Student: What is the starting design, and how does it sit on its target, a CesT-family Tir chaperone protein from Brenneria?

Target sequence: MFHKIMFMLFKHYGIDVSSAPADGHDVYIMTVEQGLDIHFIGTQENYLNMVCVVSELEKETHHQILYDLLASNAFSPIHPVLVVGLEPQSNSVMLPTRQLLAELNSVEIFRLVEAFIDEVHALREWLRSAQSRSMRQYNDQKPHVVRPSSSSPLQPIFKQPLNT

Starting design: RRDISVYRFYFGRDDDDDDPGRFAVVTLLNPDRGRVTVVIEYTDDFDDAEIVGTETDDDVDLEEVADDVRRLARQAYRIYQRFVLGR

Computed backbone of the complex, before any changes:
Amino acid sequence: MFHKIMFMLFKHYGIDVSSAPADGHDVYIMTVEQGLDIHFIGTQENYLNMVCVVSELEKETHHQILYDLLASNAFSPIHPVLVVGLEPQSNSVMLPTRQLLAELNSVEIFRLVEAFIDEVHALREWLRSAQSRSMRQYNDQKPHVVRPSSSSPLQPIFKQPLNT
Amino acid sequence: RRDISVYRFYFGRDDDDDDPGRFAVVTLLNPDRGRVTVVIEYTDDFDDAEIVGTETDDDVDLEEVADDVRRLARQAYRIYQRFVLGR
């Protein structure tokens, strides 16, 4: 069923995967412009797992950004249900979702994937903006001040409106 | 309207007890350029991954595909470890 759903999906984009042998393959990756790589994972029976790496976090990521990411999991009642996560080896923000294969058809898989792409773009833009605010505050500090790298930029970022 | 490429991955192991190899087989399914299949050999965590085999249709830029395949395979392996192997 997984490969059948993937065939129906990619047909919407003019890509025919049915002619290629499915010799135990359980993963497809669809690359979209701007370096968006969506992983479709069929290793769990009866489920489609979709995962995208949204962006890699900087080494000194502001704790408020992590707090806000966690909070978004509690207050996002949208479909598909998305859970923002962190992959610790690469320090990357990930966006997985899971669907029952039996609930998907050609129209539904296309709508799901297009909605998923939109959500990834929105999260990527939010992260870019949040990190840019953090960098602007850091750059506004005197670069010659000798002090521990860490906590000084946090408070102004928490009180500023989103901009750039 | 979107600029799309599709890759298909298989992560396998050689069952040879003396030399258990780990392999990824990657197929690029591009409607404009035909098909490229790449075989990648690796040991533990993809740091030492090497392309050990390639089968291509005509008119494919192997250098560009190789870079994309390495990047995507590493991503796919990390995600596969988490979702399949529980690591």

Tutor: It is an 87-residue minibinder whose first strand pairs with the target's strand at Val27, Ile29 and Thr31, while its helix lies across target Asp37, His39 and Val51. All structures and changes in binding here are predictions, not measurements. Each candidate mutates the working design, the best binder so far, and its mutations carry forward only if it improves on that design.

Student: Binder Ile4 touches target Tyr13, Ile15, Met30 and Val32, while Ser5 and Phe9 pair with target Thr31 and Val27. Would tryptophan in place of Ile4, glutamate in place of Ser5 and aspartate in place of Phe9 make the binder better?

Tutor: Probably not; it looks far worse, with no reliable predicted placement. Aspartate may suit the greasy target Val27 and Ile29 poorly, though any of these mutations could be responsible.

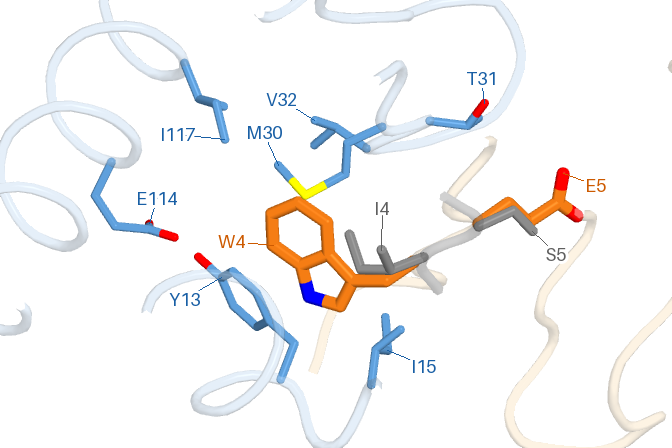
Tryptophan at 4 and glutamate at 5 near target Tyr13, Met30 and Thr31, with old side chains gray, new ones orange and target residues blue. In every panel, a dashed line is a polar contact in that particular model; a bond that most other predictions lack is treated as absent in the text.

Student: Binder Arg8 hydrogen-bonds to the backbone of target Ala20 and Pro21. How would phenylalanine in place of Arg8, with alanine in place of Ile4, change engagement?

Tutor: It is predicted to weaken. Phenylalanine reaches target Phe7 and Phe10 but cannot make those bonds, and alanine loses target Ile15 and Val32. Either loss could matter.

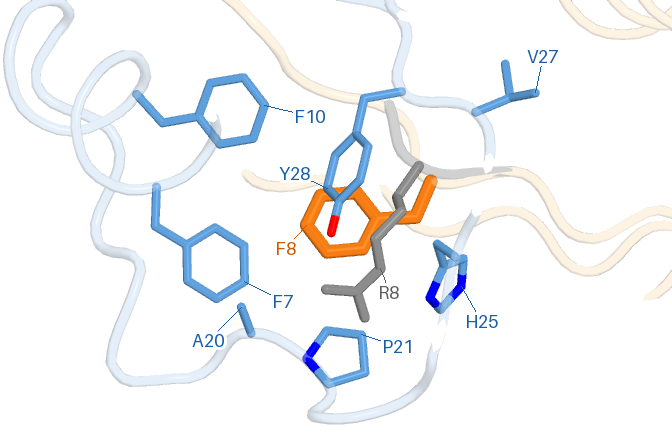
Phenylalanine at 8 near target Phe7, Phe10 and Tyr28.

Student: Binder Phe9 covers target Val27 and Ile29, and Arg35 hydrogen-bonds to target Ser19. Could isoleucine in place of Phe9 and glycine in place of Arg35 give a tighter hold?

Tutor: No, the predicted hold stays similar. Isoleucine keeps the strand pairing and the Ile29 contact. Glycine makes no lasting contact, so the Ser19 bond seems dispensable.

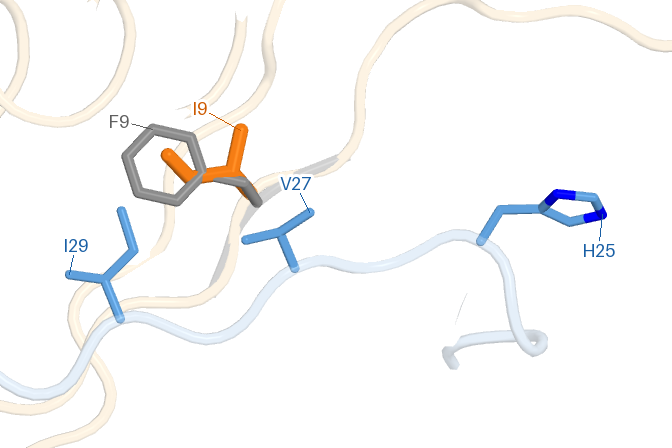
Isoleucine at 9 beside target Val27 and Ile29.

Student: Would glutamate in place of Gly21, arginine in place of Thr43 and glutamate in place of Gly53 help? None of these binder positions steadily touches the target.

Tutor: Probably not; it looks unchanged. The new side chains also stay clear of the target, which likely explains it.

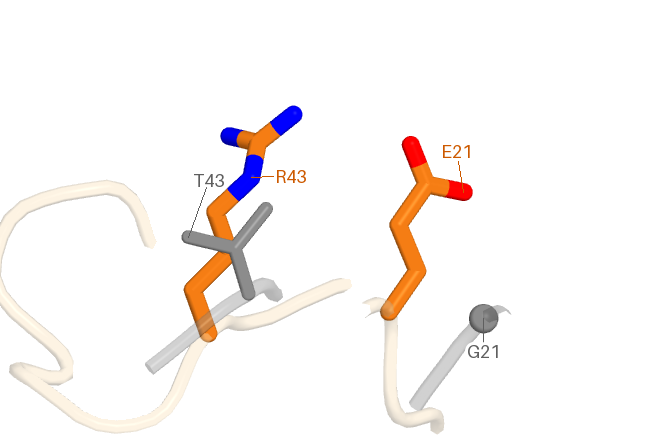
Glutamate at 21 and arginine at 43, with no target residue close enough to show.

Student: Binder Val6 rests on target Phe10 and Ile15. How would leucine in place of Val6, histidine in place of Arg8 and valine in place of Arg35 change engagement?

Tutor: It weakens in the prediction. Leucine adds target Tyr28 and Met30, and histidine bonds to target Asp26, but both arginines' hydrogen bonds go and contacts with target Thr31 thin out. The larger leucine may disturb how the strand sits.

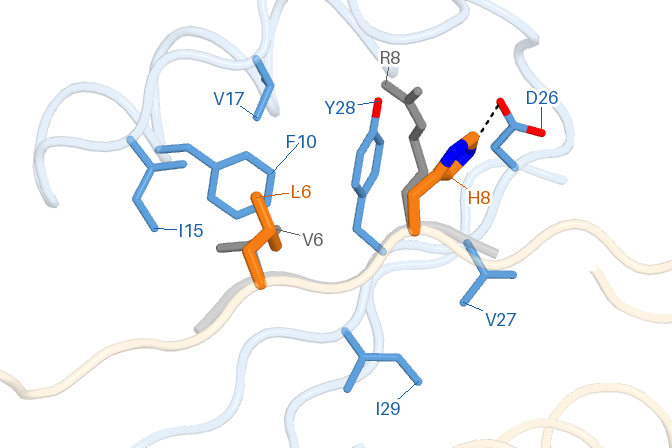
Histidine at 8 and leucine at 6 near target Phe10, Asp26 and Tyr28.

Student: Binder Leu29 touches target Val17, Gln75 bonds to target His39, and Ile79 meets target His39, Val51 and Met94. Could isoleucine in place of Leu29, leucine in place of Gln75 and tryptophan in place of Ile79 tighten the hold?

Tutor: No, a looser hold is expected. Isoleucine adds target Ile15, and tryptophan adds target Val53 and Glu87, but leucine cannot hydrogen-bond to His39. That loss may outweigh the extra packing.

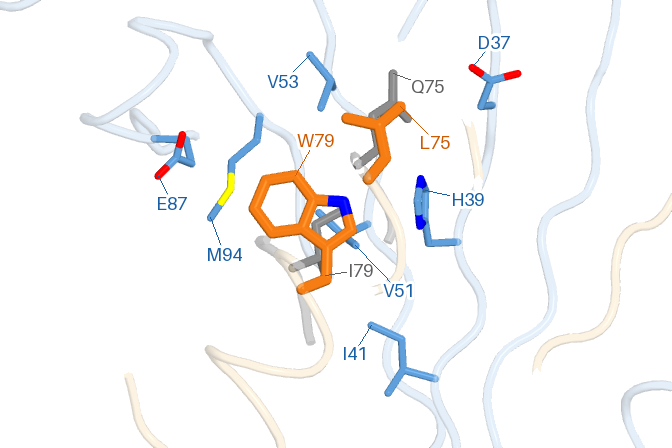
Tryptophan at 79 and leucine at 75 near target His39, Val53 and Glu87.

Student: Would glutamate in place of Gln75, the partner of target His39, with isoleucine in place of Phe9 on the strand, make the binder better?

Tutor: Probably, yes, and this becomes the working design. Glutamate keeps the His39 bond and packs against that residue and target Val53, despite the like charge of target Asp37 nearby. Isoleucine covers target Val27 and Ile29. Its earlier neutral showing hints that glutamate helps, but neither mutation appears alone.

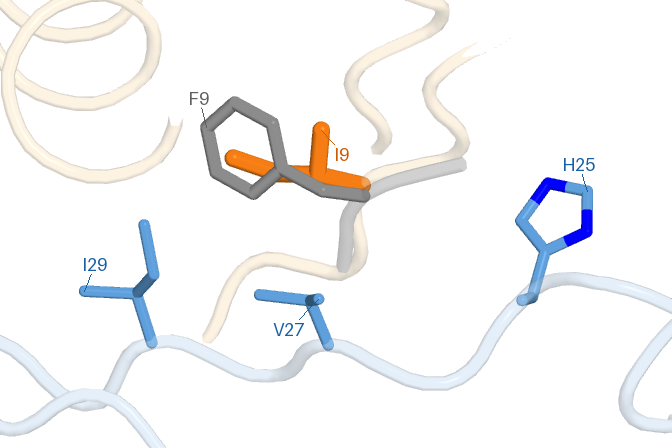
Isoleucine at 9 next to target His25, Val27 and Ile29.

Student: Binder Arg8 now bonds to target Ser19 and Tyr28, and Ile4 keeps its hydrophobic patch. How would alanine in place of Arg8 and valine in place of Ile4 change engagement?

Tutor: Predicted engagement is about the same. Alanine still touches target His25 and Tyr28, and valine keeps target Tyr13 and Met30. Arginine's hydrogen bonds therefore seem inessential here.

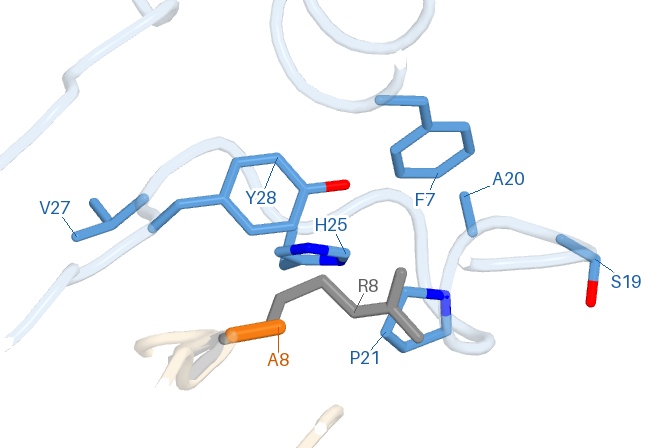
Alanine at 8 near target Ser19, His25 and Tyr28.

Student: Binder Arg2 forms a salt bridge with target Glu114, Ala76 grazes target Ile29 and His39, and Tyr80 touches target Val27 and Thr43. Could methionine in place of Arg2, asparagine in place of Ala76 and arginine in place of Tyr80 tighten the hold?

Tutor: No, the modelled hold stays similar. The salt bridge and tyrosine's contacts disappear, while asparagine bonds to His39, so gains and losses may cancel.

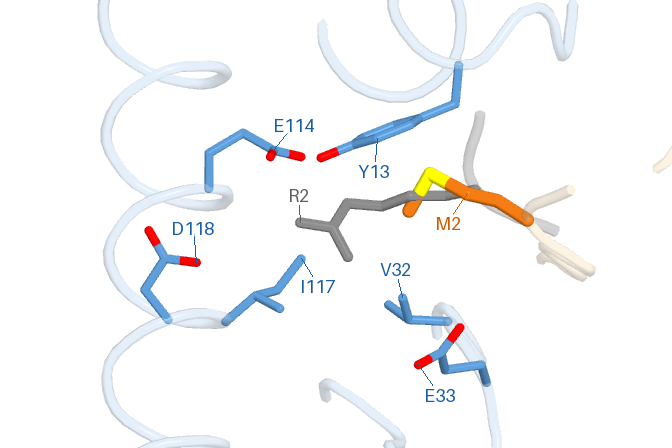
Methionine at 2 near target Val32 and Glu114.

Student: Binder Pro31 only brushes target Ile15 and Asp16. Would asparagine in place of Pro31, with tryptophan in place of Arg8 beside target Tyr28, be better?

Tutor: Probably not; it looks worse. Asparagine stays marginal. Tryptophan lies on target Ala20, Pro21 and Tyr28, but binder Tyr10 loses target His25, so the bulky ring may unsettle this loop.

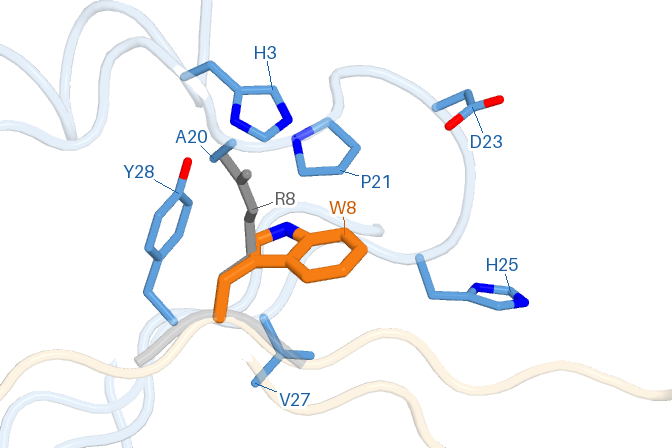
Tryptophan at 8 near target Ala20, Pro21 and Tyr28.

Student: Binder Ile4 lies by target Met30, Ser5 pairs with target Thr31, and Ala76 skims target His39. How would valine in place of Ile4, aspartate in place of Ser5 and glycine in place of Ala76 change engagement?

Tutor: It is predicted to strengthen, making this the working design. Valine keeps target Tyr13 and Met30, aspartate preserves the pairing, and glycine hardly makes contact. Binder Arg2 gains packing against target Tyr13, Val32 and Glu114, perhaps using space that valine frees. Much of that also appears in the earlier, neutral valine candidate, so it cannot fully explain the gain.

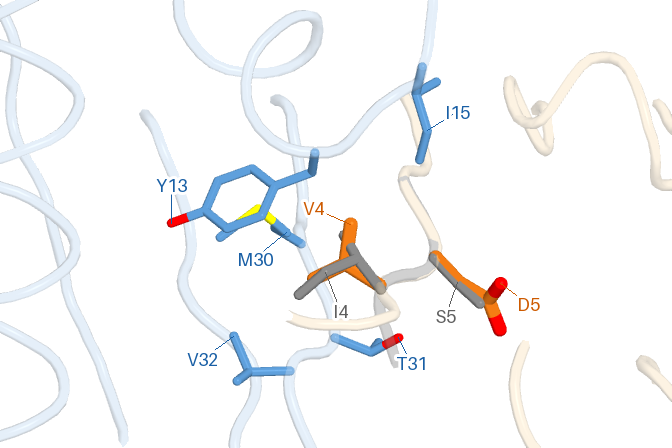
Valine at 4 and aspartate at 5 near target Tyr13, Met30 and Thr31.

Student: Binder Arg35, Asp59 and Leu85 have no lasting target contacts now. Could valine in place of Arg35, proline in place of Asp59 and tyrosine in place of Leu85 tighten the hold?

Tutor: No, the computed hold is looser. The replacements make no steady contact either, so direct contacts don't explain it. The binder's own fold may be affected.

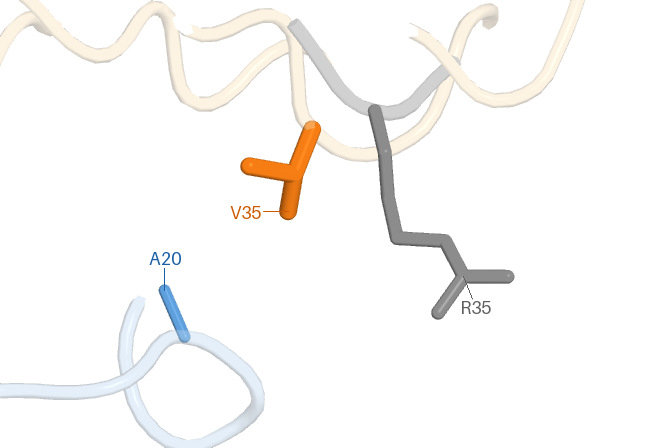
Valine at 35 near target Ala20.

Student: Binder Arg2 now bridges to target Glu33 and Glu114, and Ile9 sits on target Ile29. Would methionine in place of Arg2 and arginine in place of Ile9 be better?

Tutor: Probably not; it looks far worse, with no dependable binding arrangement. Methionine is tolerated in an earlier candidate, so suspicion falls on placing a charge against a hydrophobic surface.

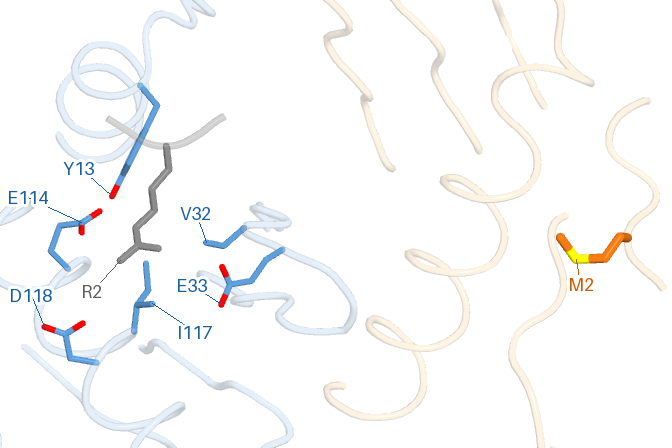
Methionine at 2, overlaid on the earlier design's pose, near target Glu33 and Glu114.

Student: Binder Asn30 grazes target Ile15, and Phe83 rests on target Val51 and Pro96. How would phenylalanine in place of Asn30 and leucine in place of Phe83 change engagement?

Tutor: Predicted engagement weakens sharply, and the binder shifts. The new phenylalanine finds no steady partner, and leucine merely brushes target Ile41 and Asn49. The lost ring may have anchored the helix's end.

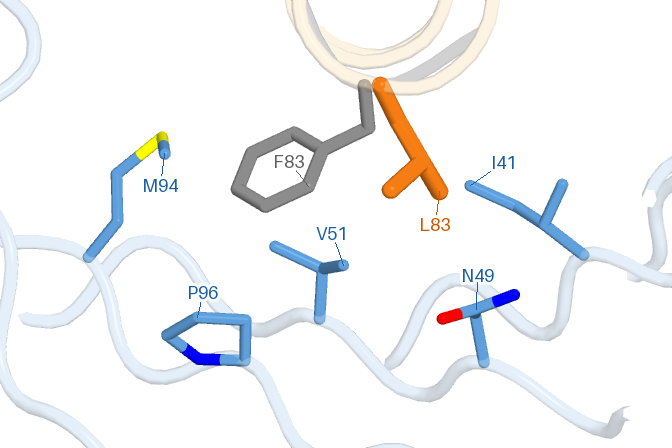
Leucine at 83 near target Ile41, Val51 and Pro96.

Student: Binder Arg8 touches target Ala22 and Tyr28, Tyr10 covers target Gly24 and His25, and Leu29 meets target Val17 and Tyr28. Could alanine in place of Arg8, serine in place of Tyr10 and isoleucine in place of Leu29 tighten the hold?

Tutor: No, a looser hold is predicted. Alanine keeps Tyr28, isoleucine trades it for target Ile15 and Ala20, and serine only bonds to Gly24's backbone. Since alanine is tolerated earlier, the missing tyrosine ring or the isoleucine seems the likelier cause.

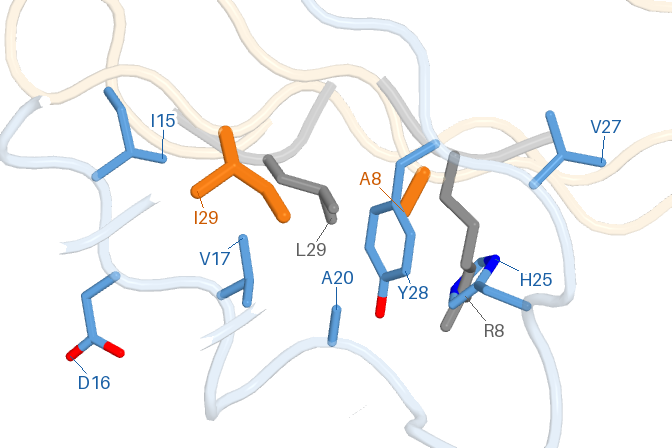
Alanine at 8 and isoleucine at 29 near target Val17, His25 and Tyr28.

Student: Binder Tyr7 pairs with target Ile29 and lies on target Thr31, next to Ile9's site. Would arginine in place of both Tyr7 and Ile9 be better?

Tutor: Probably not; it looks far worse, and no convincing complex emerges. That happens in every candidate with a charge at binder position 9, though always alongside other mutations.

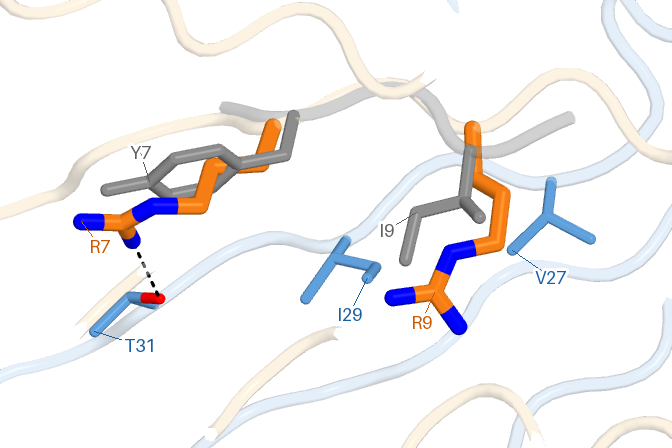
Arginines at 7 and 9 near target Val27, Ile29 and Thr31.

Student: How would isoleucine in place of Arg8 and serine in place of Tyr10, which contact target Tyr28 and His25 respectively, change engagement?

Tutor: It is predicted to weaken greatly. Isoleucine touches target Val17, His25 and Tyr28, while serine keeps only His25. Both candidates with this serine also lose binder Phe11's contact with target Val27, suggesting that tyrosine steadies the strand's end.

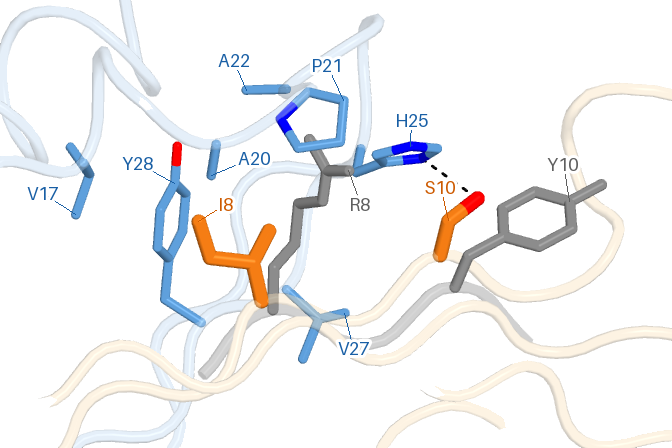
Isoleucine at 8 and serine at 10 near target Val17, His25 and Tyr28.

Student: Which design comes out best, and what does this target want?

Tutor: The best carries Val4, Asp5, Ile9, Glu75 and Gly76, and is predicted to bind better than the start.

Final design: RRDVDVYRIYFGRDDDDDDPGRFAVVTLLNPDRGRVTVVIEYTDDFDDAEIVGTETDDDVDLEEVADDVRRLAREGYRIYQRFVLGR

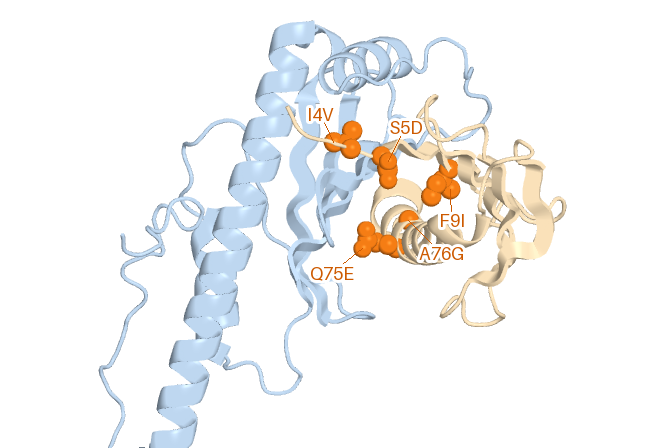
The final complex, with the target pale blue, the binder pale orange and side chains that differ from the start as orange spheres.

Tutor: The predictions favor a binder strand paired through positions 5, 7 and 9 with target Thr31, Ile29 and Val27. They favor modest hydrophobic side chains at 4, 6 and 9, and tyrosines at 7 and 10. Binder Arg2 complements target Glu33 and Glu114, though it seems replaceable.

On the binder's helix, they favor Arg71 and Arg82 facing target Asp37 and Glu87, a hydrogen-bonding residue at 75 for target His39, and hydrophobic Leu72, Ile79 and Phe83 over the target's sheet. Because the mutations come in groups, these preferences are inferences. They argue against a charge at 9, rings or isoleucine at 8, and shrinking Tyr10 or Phe83.